Recognition of a BadM/Rrf2 family regulator by a helical minibinder

An isoleucine lies just ahead of a glycine-rich loop on the BadM/Rrf2 family transcriptional regulator from Methylophilus, offering a greasy side chain among many polar ones. It belongs to the site addressed here by an 80-residue minibinder. All structures and binding effects described are computed, and none comes from experiment.

Target: MQLTRFSDLGLRLLMYLAVNEREAPPVTVAEVAQQFNIARNHLVKVSATLTKYGYIQSIRGRTGGIVLARAPDQIRIGDVVRLLEGSEQLIDCDALHCVLNPACGLKAALHHSLMVFYETLNTYTLTDVLKGKSTGSIQQIQRNYIRLAG

Starting binder: LDEIIEMLKTQDLSLKELDQVEEELWRRKRAYIQYKVDILQAVKDPKVRKQYREKFKRLYEKFREAQNIAYEKKKEKKAQ

A model of the two together, with the target as the first chain:
């Protein structure tokens, strides 16, 4: 089982913003898209969703960008993944025209497992997942971007 | 911002209260970043820009201090 590209990009965007040490210029969607070698339009949609739900905020102006809207230790990984995945079901019994009924035991077991998955992820904050080598790698990428841009 | 730093240093805040302080600090930091961008776009005079950069440096240091105190106090309470 793999997270969608949307969820992967969302988590990477939050990690990039969380480790940013510079005050100015703010991180832009274009910068992140360039650094991760991904299509800007995918990241724009991810950024819009995270903005809608209060995880990031836009800074207006020609030299604006995006910043985290919440402290990293208040961002729960399971909540972010659940939001970005957009579904609480691993299978769609209605789309499959399941004849067993709404109380299908398989559907209930899969739903329960998915909730435990999100609950387990929610034991981690954004701060917790950044305590590895990831912080140093991202900060080096950010420093390289600023050096080439200036 | 000085008032928040003093409150963090002098009062025994609960985890819920510390979360509220962090939310306020983050909100003020976002507003500060927007203000900095606006000023640096508008001001061209090097002397005036230098004055603003010095003010921004002091504000940045105060934000770092406040956020660090709040984080450390949360860490202490979670260790209970």
């Amino acid at each position: 089982m793999q997270l969608t590209r949307f969820s992967d990009l969302g988590l990477r965007l939050l990690m990039y913003l969380a480790v940013n040490e510079r005050e100015a210029p703010p991180v832009t969607v274009a910068e992140v898209a360039q650094q991760f070698n991904i299509a800007r339009n995918h990241l724009v949609k991810v950024s819009a969703t995270l903005t809608k739900y209060g995880y990031i905020q836009s800074i207006r102006g020609r030299t604006g960008g995006i910043v985290l809207a919440r402290a990293p230790d208040q961002i729960r990984i399971g909540d972010v993944v659940r939001l970005l995945e957009g579904s609480e079901q691993l299978i769609d019994c209605d789309a499959l025209h399941c004849v067993l009924n709404p109380a299908c035991g398989l559907k209930a077991a899969l739903h329960h497992s998915l909730m435990v998955f999100y609950e387990t992820l929610n034991t981690y904050t954004l701060t917790d997942v950044l305590k590895g080598k990831s912080t140093g790698s991202i900060q080096q990428i950010q420093r390289n971007y600023i050096r080439l841009a200036g | 911002l000085d008032e928040i730093i003093e409150m963090l240093k002098t009062q025994d805040l609960s985890l819920k209260e510390l979360d509220q302080v962090e939310e306020e600090l983050w909100r003020r930091k976002r507003a500060y970043i927007q203000y900095k961008v606006d000023i640096l776009q508008a001001v061209k005079d090097p002397k005036v820009r230098k004055q603003y950069r010095e003010k921004f440096k002091r504000l940045y240091e105060k934000f770092r201090e406040a956020q660090n105190i709040a984080y450390e106090k949360k860490k202490e309470k979670k260790a209970q």

The binder's second helix runs along the site. Its Trp26 lies against target residues Leu68 and Arg70 to Pro72, while its Ile33, Gln34 and Val37 gather around target Ile59. Each mutant is made from, and compared with, the best design so far, called the incumbent. All substitutions are in the binder.

1. E22S, in the second helix, is predicted to leave binding about the same. Binder Glu22 hydrogen-bonds to target Gln74 but sits near the like charge of target Asp73; serine only grazes Gln74. Losing a bond and relieving a repulsion may roughly cancel. The starting design remains the incumbent.

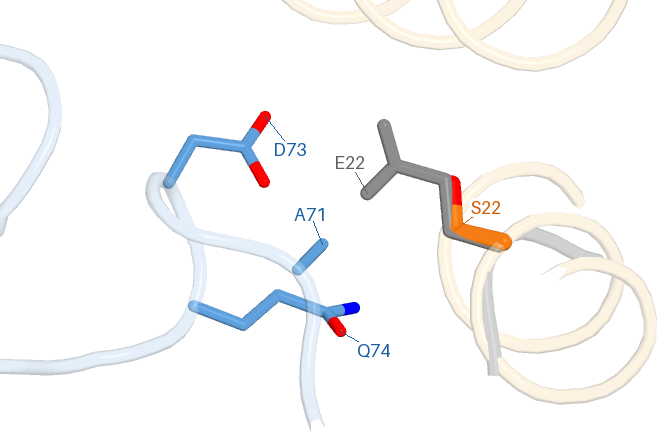
E22S beside target Ala71, Asp73 and Gln74, with the old side chain gray, the new one orange and target residues blue. These views use one predicted model apiece and draw its polar contacts as dashes; the text goes by what most predictions agree on, which may be fewer bonds.

2. E23Q, one position along, is computed to be neutral. Both the binder's glutamate and its amide replacement make only marginal contact with target Gln74, so the charge here seems to matter little. The substitution is not kept.

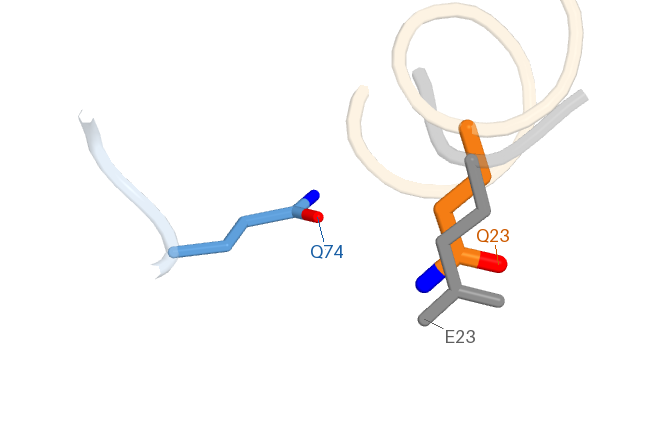
E23Q near target Gln74.

3. Q41E, at the far end of the second helix, is predicted to improve binding. Binder Gln41 rests against target Gly61 and hydrogen-bonds to the backbone of Arg62. Glutamate keeps these contacts, lies against Arg62, and adds hydrogen bonds to the backbone and side chain of target Thr63. A carboxylate is well suited to a loop presenting backbone NH groups and a hydroxyl, which probably explains the gain. Binder Tyr60 also comes against target Glu21. This mutant becomes the incumbent.

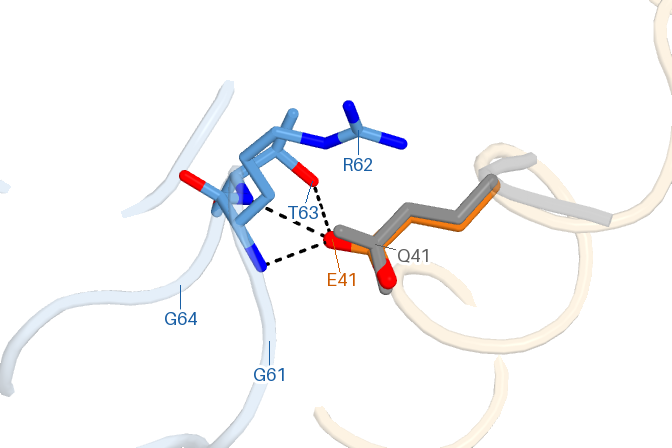
Q41E at the target loop of Gly61, Arg62, Thr63 and Gly64.

4. E22L/K74V, spanning the second and third helices, is computed to be strongly unfavorable. In the incumbent, binder Glu22 bonds to target Gln74 and binder Lys74 forms a salt bridge with target Asp73. Neither hydrophobic replacement can do the same, and the mutant cannot be placed reliably on the target. The tolerance of E22S casts suspicion on K74V, but the two effects are not separated. The pair is discarded.

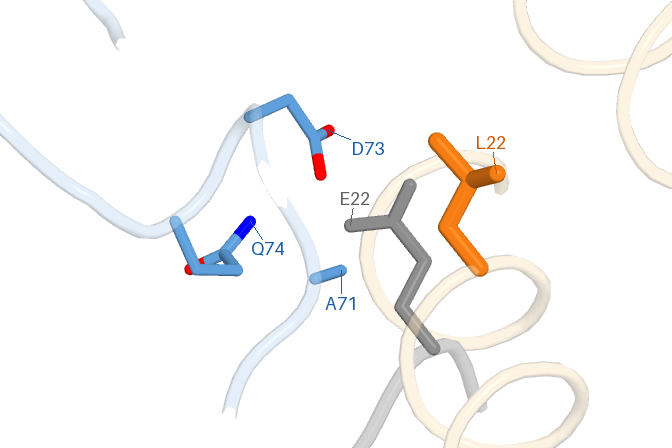
E22L, from the double mutant, near target Ala71, Asp73 and Gln74.

5. With Q34A, in the middle of the second helix, predicted binding is severely impaired. Binder Gln34 lies across target Ile59 and Arg60 and hydrogen-bonds to the Arg60 backbone. Alanine has neither the reach nor the amide, and no dependable binding geometry emerges. Glutamine, which may help fix the helix against the loop, stays.

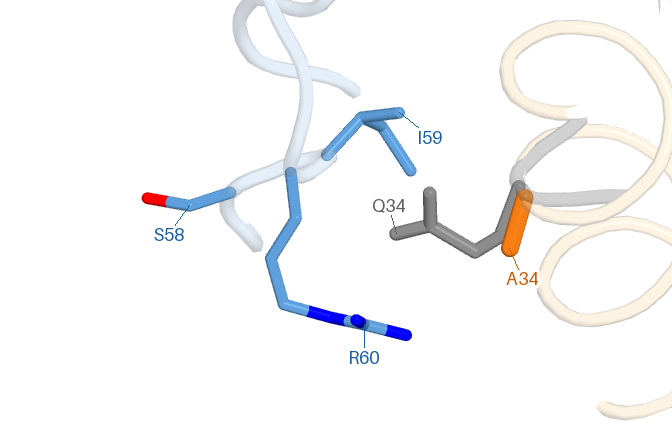
Q34A laid onto the earlier design's pose, with target Ser58, Ile59 and Arg60.

6. E41V is also predicted to impair binding sharply. The hydrogen bonds from binder Glu41 to target Arg62 and Thr63 are impossible for a valine side chain, and the modelled complex becomes uncertain. The order of glutamate, then glutamine, then valine suggests that the loop calls for a long hydrogen-bond acceptor. Glu41 is retained.

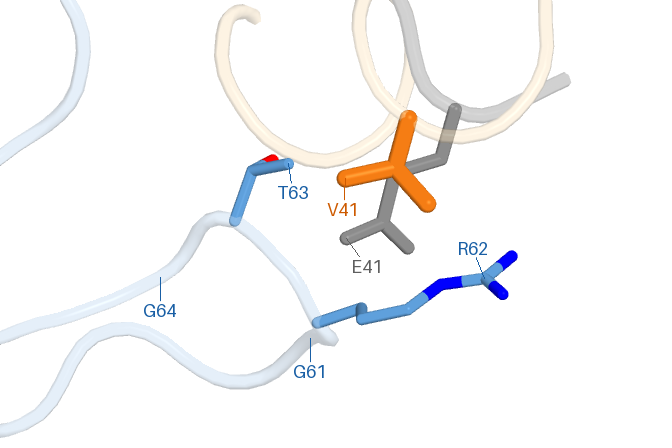
E41V laid onto the earlier design's pose, with target Gly61 through Gly64.

7. For K36N, in the second helix, the computed effect is negligible. Binder Lys36 forms a salt bridge with target Glu23 and bonds to its backbone, whereas the shorter asparagine just brushes target Ala24. Binder Glu41 also loses its packing against target Arg62, and binder Tyr60 a bond to the target Glu21 backbone. Exposed ion pairs often contribute little because water competes for both partners, which may apply here. The incumbent stands.

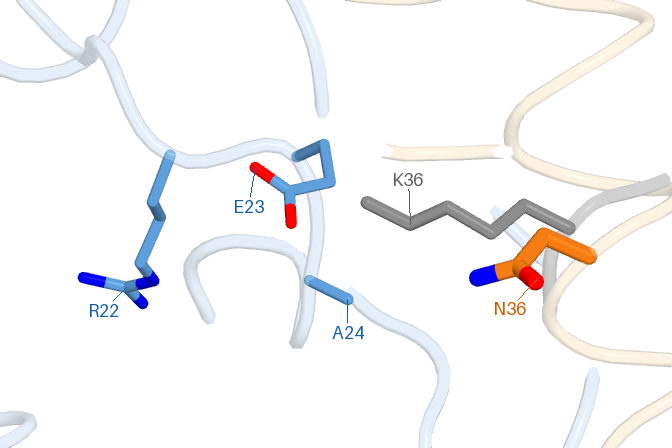
K36N facing target Arg22, Glu23 and Ala24.

8. Y71R, in the third helix, is computed to be unfavorable. Binder Tyr71 rests against target Asp73 and Thr127. Arginine finds no lasting partner despite the nearby acid, and the bond from binder Glu22 to target Gln74 disappears. A flat ring apparently suits this surface better than a flexible cation, and tyrosine stays.

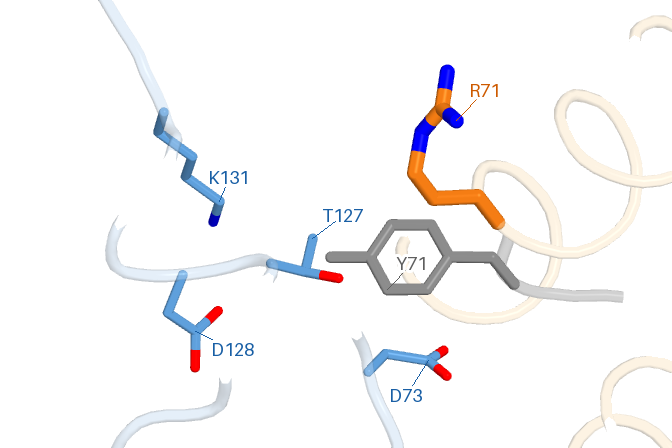
Y71R near target Asp73, Thr127, Asp128 and Lys131.

9. F56G, also in the third helix, makes no appreciable difference to predicted binding. Phenylalanine and glycine alike are at the fringe of target Glu23. Binder Lys36 and Tyr60 lose bonds to the target backbone at Glu23 and Glu21 without evident cost. Removing a ring and putting glycine in a helix could still affect folding. The substitution is not adopted.

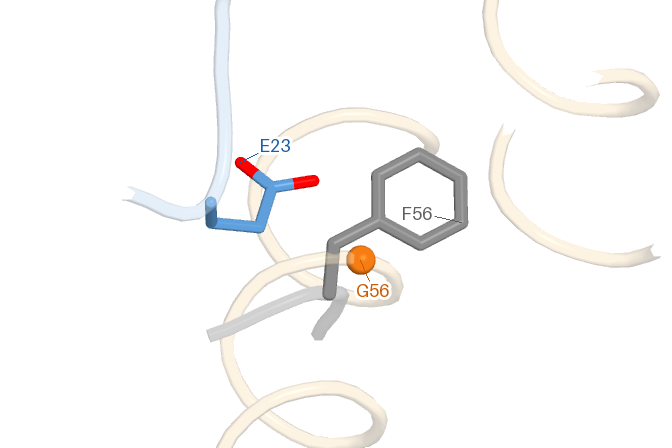
F56G near target Glu23.

10. K29R, in the second helix, is computed to be favorable. Binder Lys29 forms a salt bridge with target Glu21, while arginine only skims target Val67 and Leu68. The neighboring binder Arg30 gives up its contacts with target Val67 and Ala69, including a backbone hydrogen bond. These changes are mostly losses and do not explain the result. The mutant takes over as incumbent.

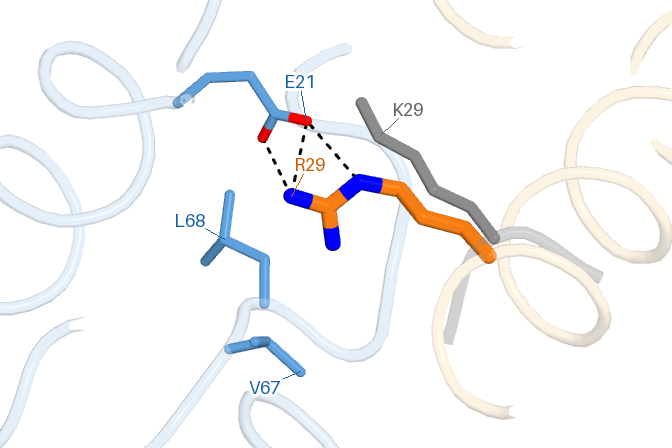
K29R with target Glu21, Val67 and Leu68.

11. E22Y/K74P is predicted to impair binding greatly. The incumbent's Glu22 touches target Ala71 and bonds to Gln74, and its Lys74 pairs with target Asp73; the mutant yields no trustworthy complex. Proline removes the charge and may distort the third helix, while tyrosine may crowd the interface. Neither can be blamed alone, and both are dropped.

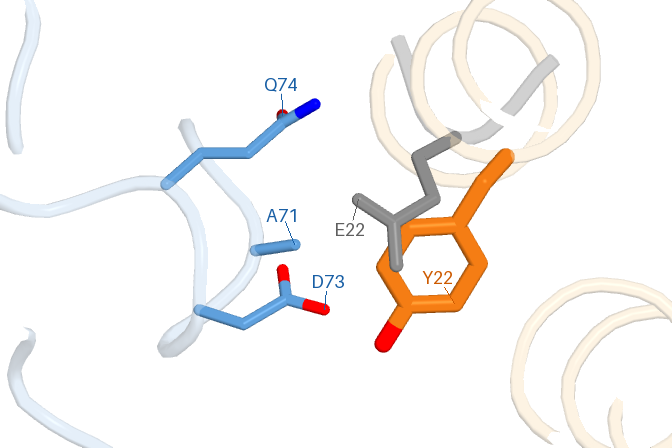
E22Y, from the double mutant, near target Ala71, Asp73 and Gln74.

12. L40V, late in the second helix, proves unfavorable in the computation. Binder Leu40 has no persistent target contact; valine lightly touches target Thr63, and binder Ile33 gains contact with target Val67. The interface offers no clear explanation, though valine's weaker preference for helices may contribute. Leucine is kept.

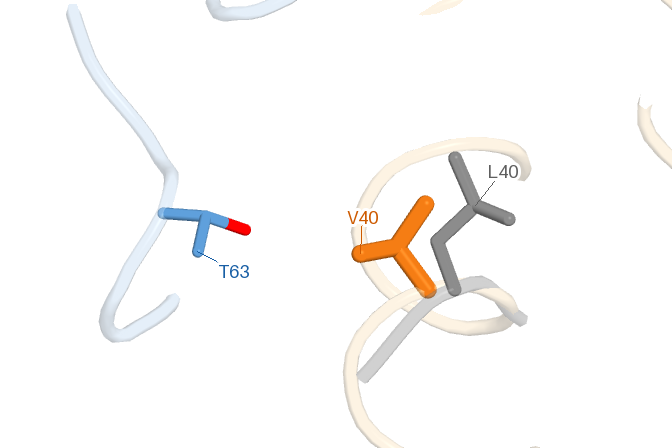
L40V near target Thr63.

13. K74R is predicted to impair binding despite conserving the charge. The salt bridge from binder Lys74 to target Asp73 gives way to glancing contact with Asp73 and Gln74. Other contacts shift in both directions: binder Trp26 gains target Ala69, for example, while binder Val37 loses target Thr63. Lysine's geometry seems to matter as well as its charge, and the incumbent is unchanged.

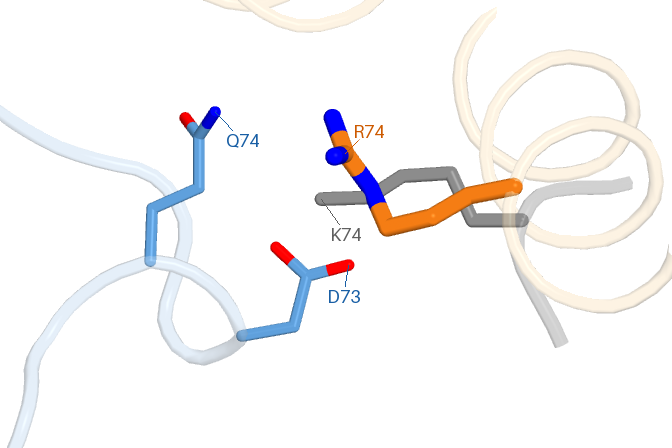
K74R beside target Asp73 and Gln74.

14. I33L, at the center of the second helix, is computed to be unfavorable. Binder Ile33 lies against target Ile59. Leucine keeps that contact and reaches target Val67, but binder Val37 parts from target Pro26. Moving the side-chain branch may disturb the neighboring fit by more than the added contact repays. Isoleucine stays.

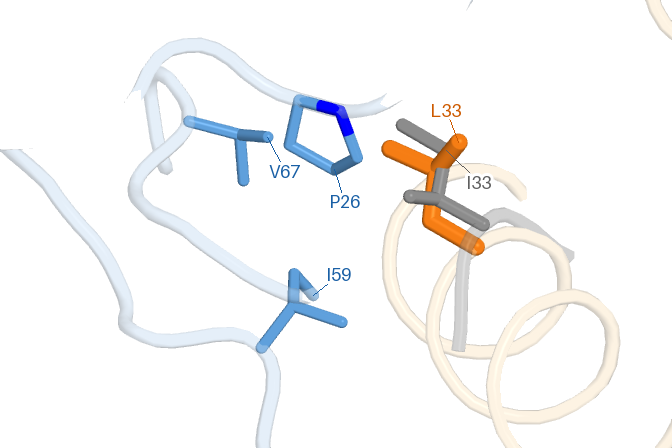
I33L among target Pro26, Ile59 and Val67.

15. R30V/Y32W, both in the second helix, is predicted to improve binding. Binder Arg30 touches target Gln57 and Ile59 and bonds to the Ser58 backbone, but lies near the like charge of target Arg60. Valine sits against target Gln57 and Ala69 without that repulsion. Binder Tyr32 grazes target Glu23, and tryptophan makes no sustained contact. Elsewhere, binder Trp26 gains target Ala69 and binder Arg29 meets target Glu23, while binder Val37 loses target Pro26 and Thr63. Relief of repulsion is a plausible cause, but neither substitution is tested alone. Both enter the incumbent.

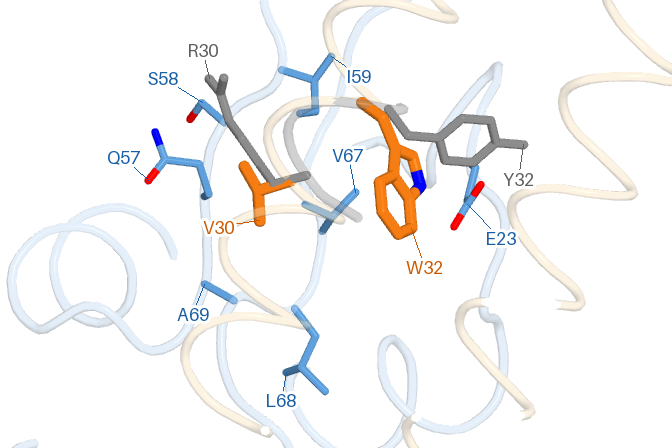
R30V/Y32W with target Glu23, Gln57, Ser58, Ile59, Val67, Leu68 and Ala69.

16. Y71R, tried on this new background, is again computed to be unfavorable. Binder Tyr71 now hydrogen-bonds to target Lys131 as well as resting on Asp73 and Thr127. Arginine keeps only a faint contact with Asp73. Binder Val30 gains target Val67, but binder Glu22 loses its packing against target Gln74. The repeated result supports a role for the ring, and tyrosine is retained.

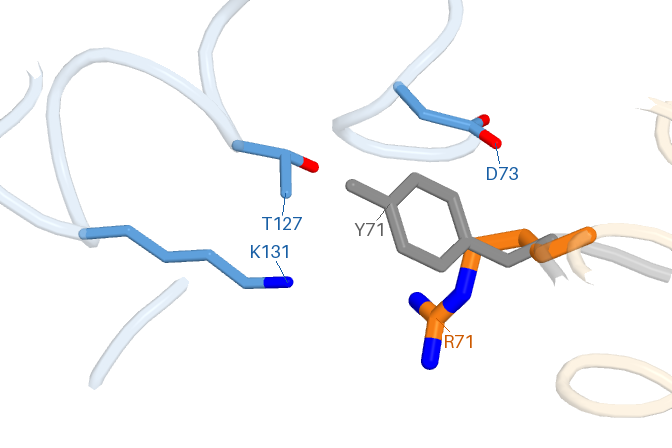
Y71R near target Asp73, Thr127 and Lys131.

The best design overall is mutant 15, which carries K29R/R30V/Y32W/Q41E. It is predicted to bind far better than the starting design, and its interface is modelled with confidence.

Final binder: LDEIIEMLKTQDLSLKELDQVEEELWRRRVAWIQYKVDILEAVKDPKVRKQYREKFKRLYEKFREAQNIAYEKKKEKKAQ

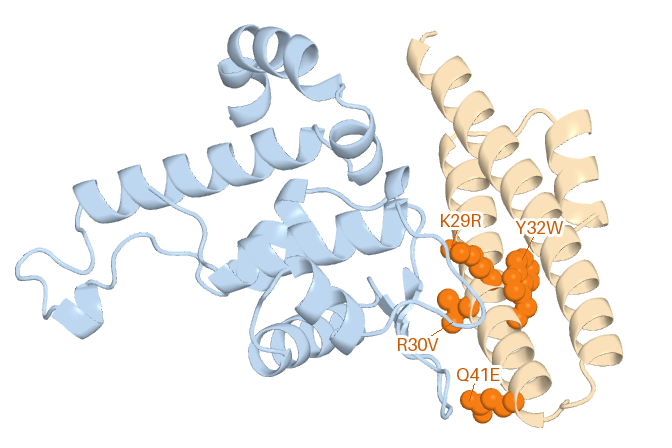
The final complex, with the target pale blue, the binder pale orange and side chains that differ from the start as orange spheres.

Against this target, the predictions favor a helix with polar side chains that engage the glycine-rich loop: glutamine at binder position 34 for the Arg60 backbone, and glutamate at 41 for Arg62 and Thr63. Isoleucine at 33 is preferred over leucine against target Ile59. Binder Trp26 covers target Leu68 to Pro72 in the final model, although it is never varied. From the third helix, Tyr71 and Lys74 are favored around target Asp73. Binder Arg29 and the Val30/Trp32 pair are also favored, for less certain reasons, while positions 22, 23, 36 and 56 each tolerate the single substitution tried.

The predictions argue against short nonpolar side chains at 34 or 41, valine at 40, arginine at 71 or 74, and replacing Glu22 and Lys74 together with nonpolar or aromatic residues.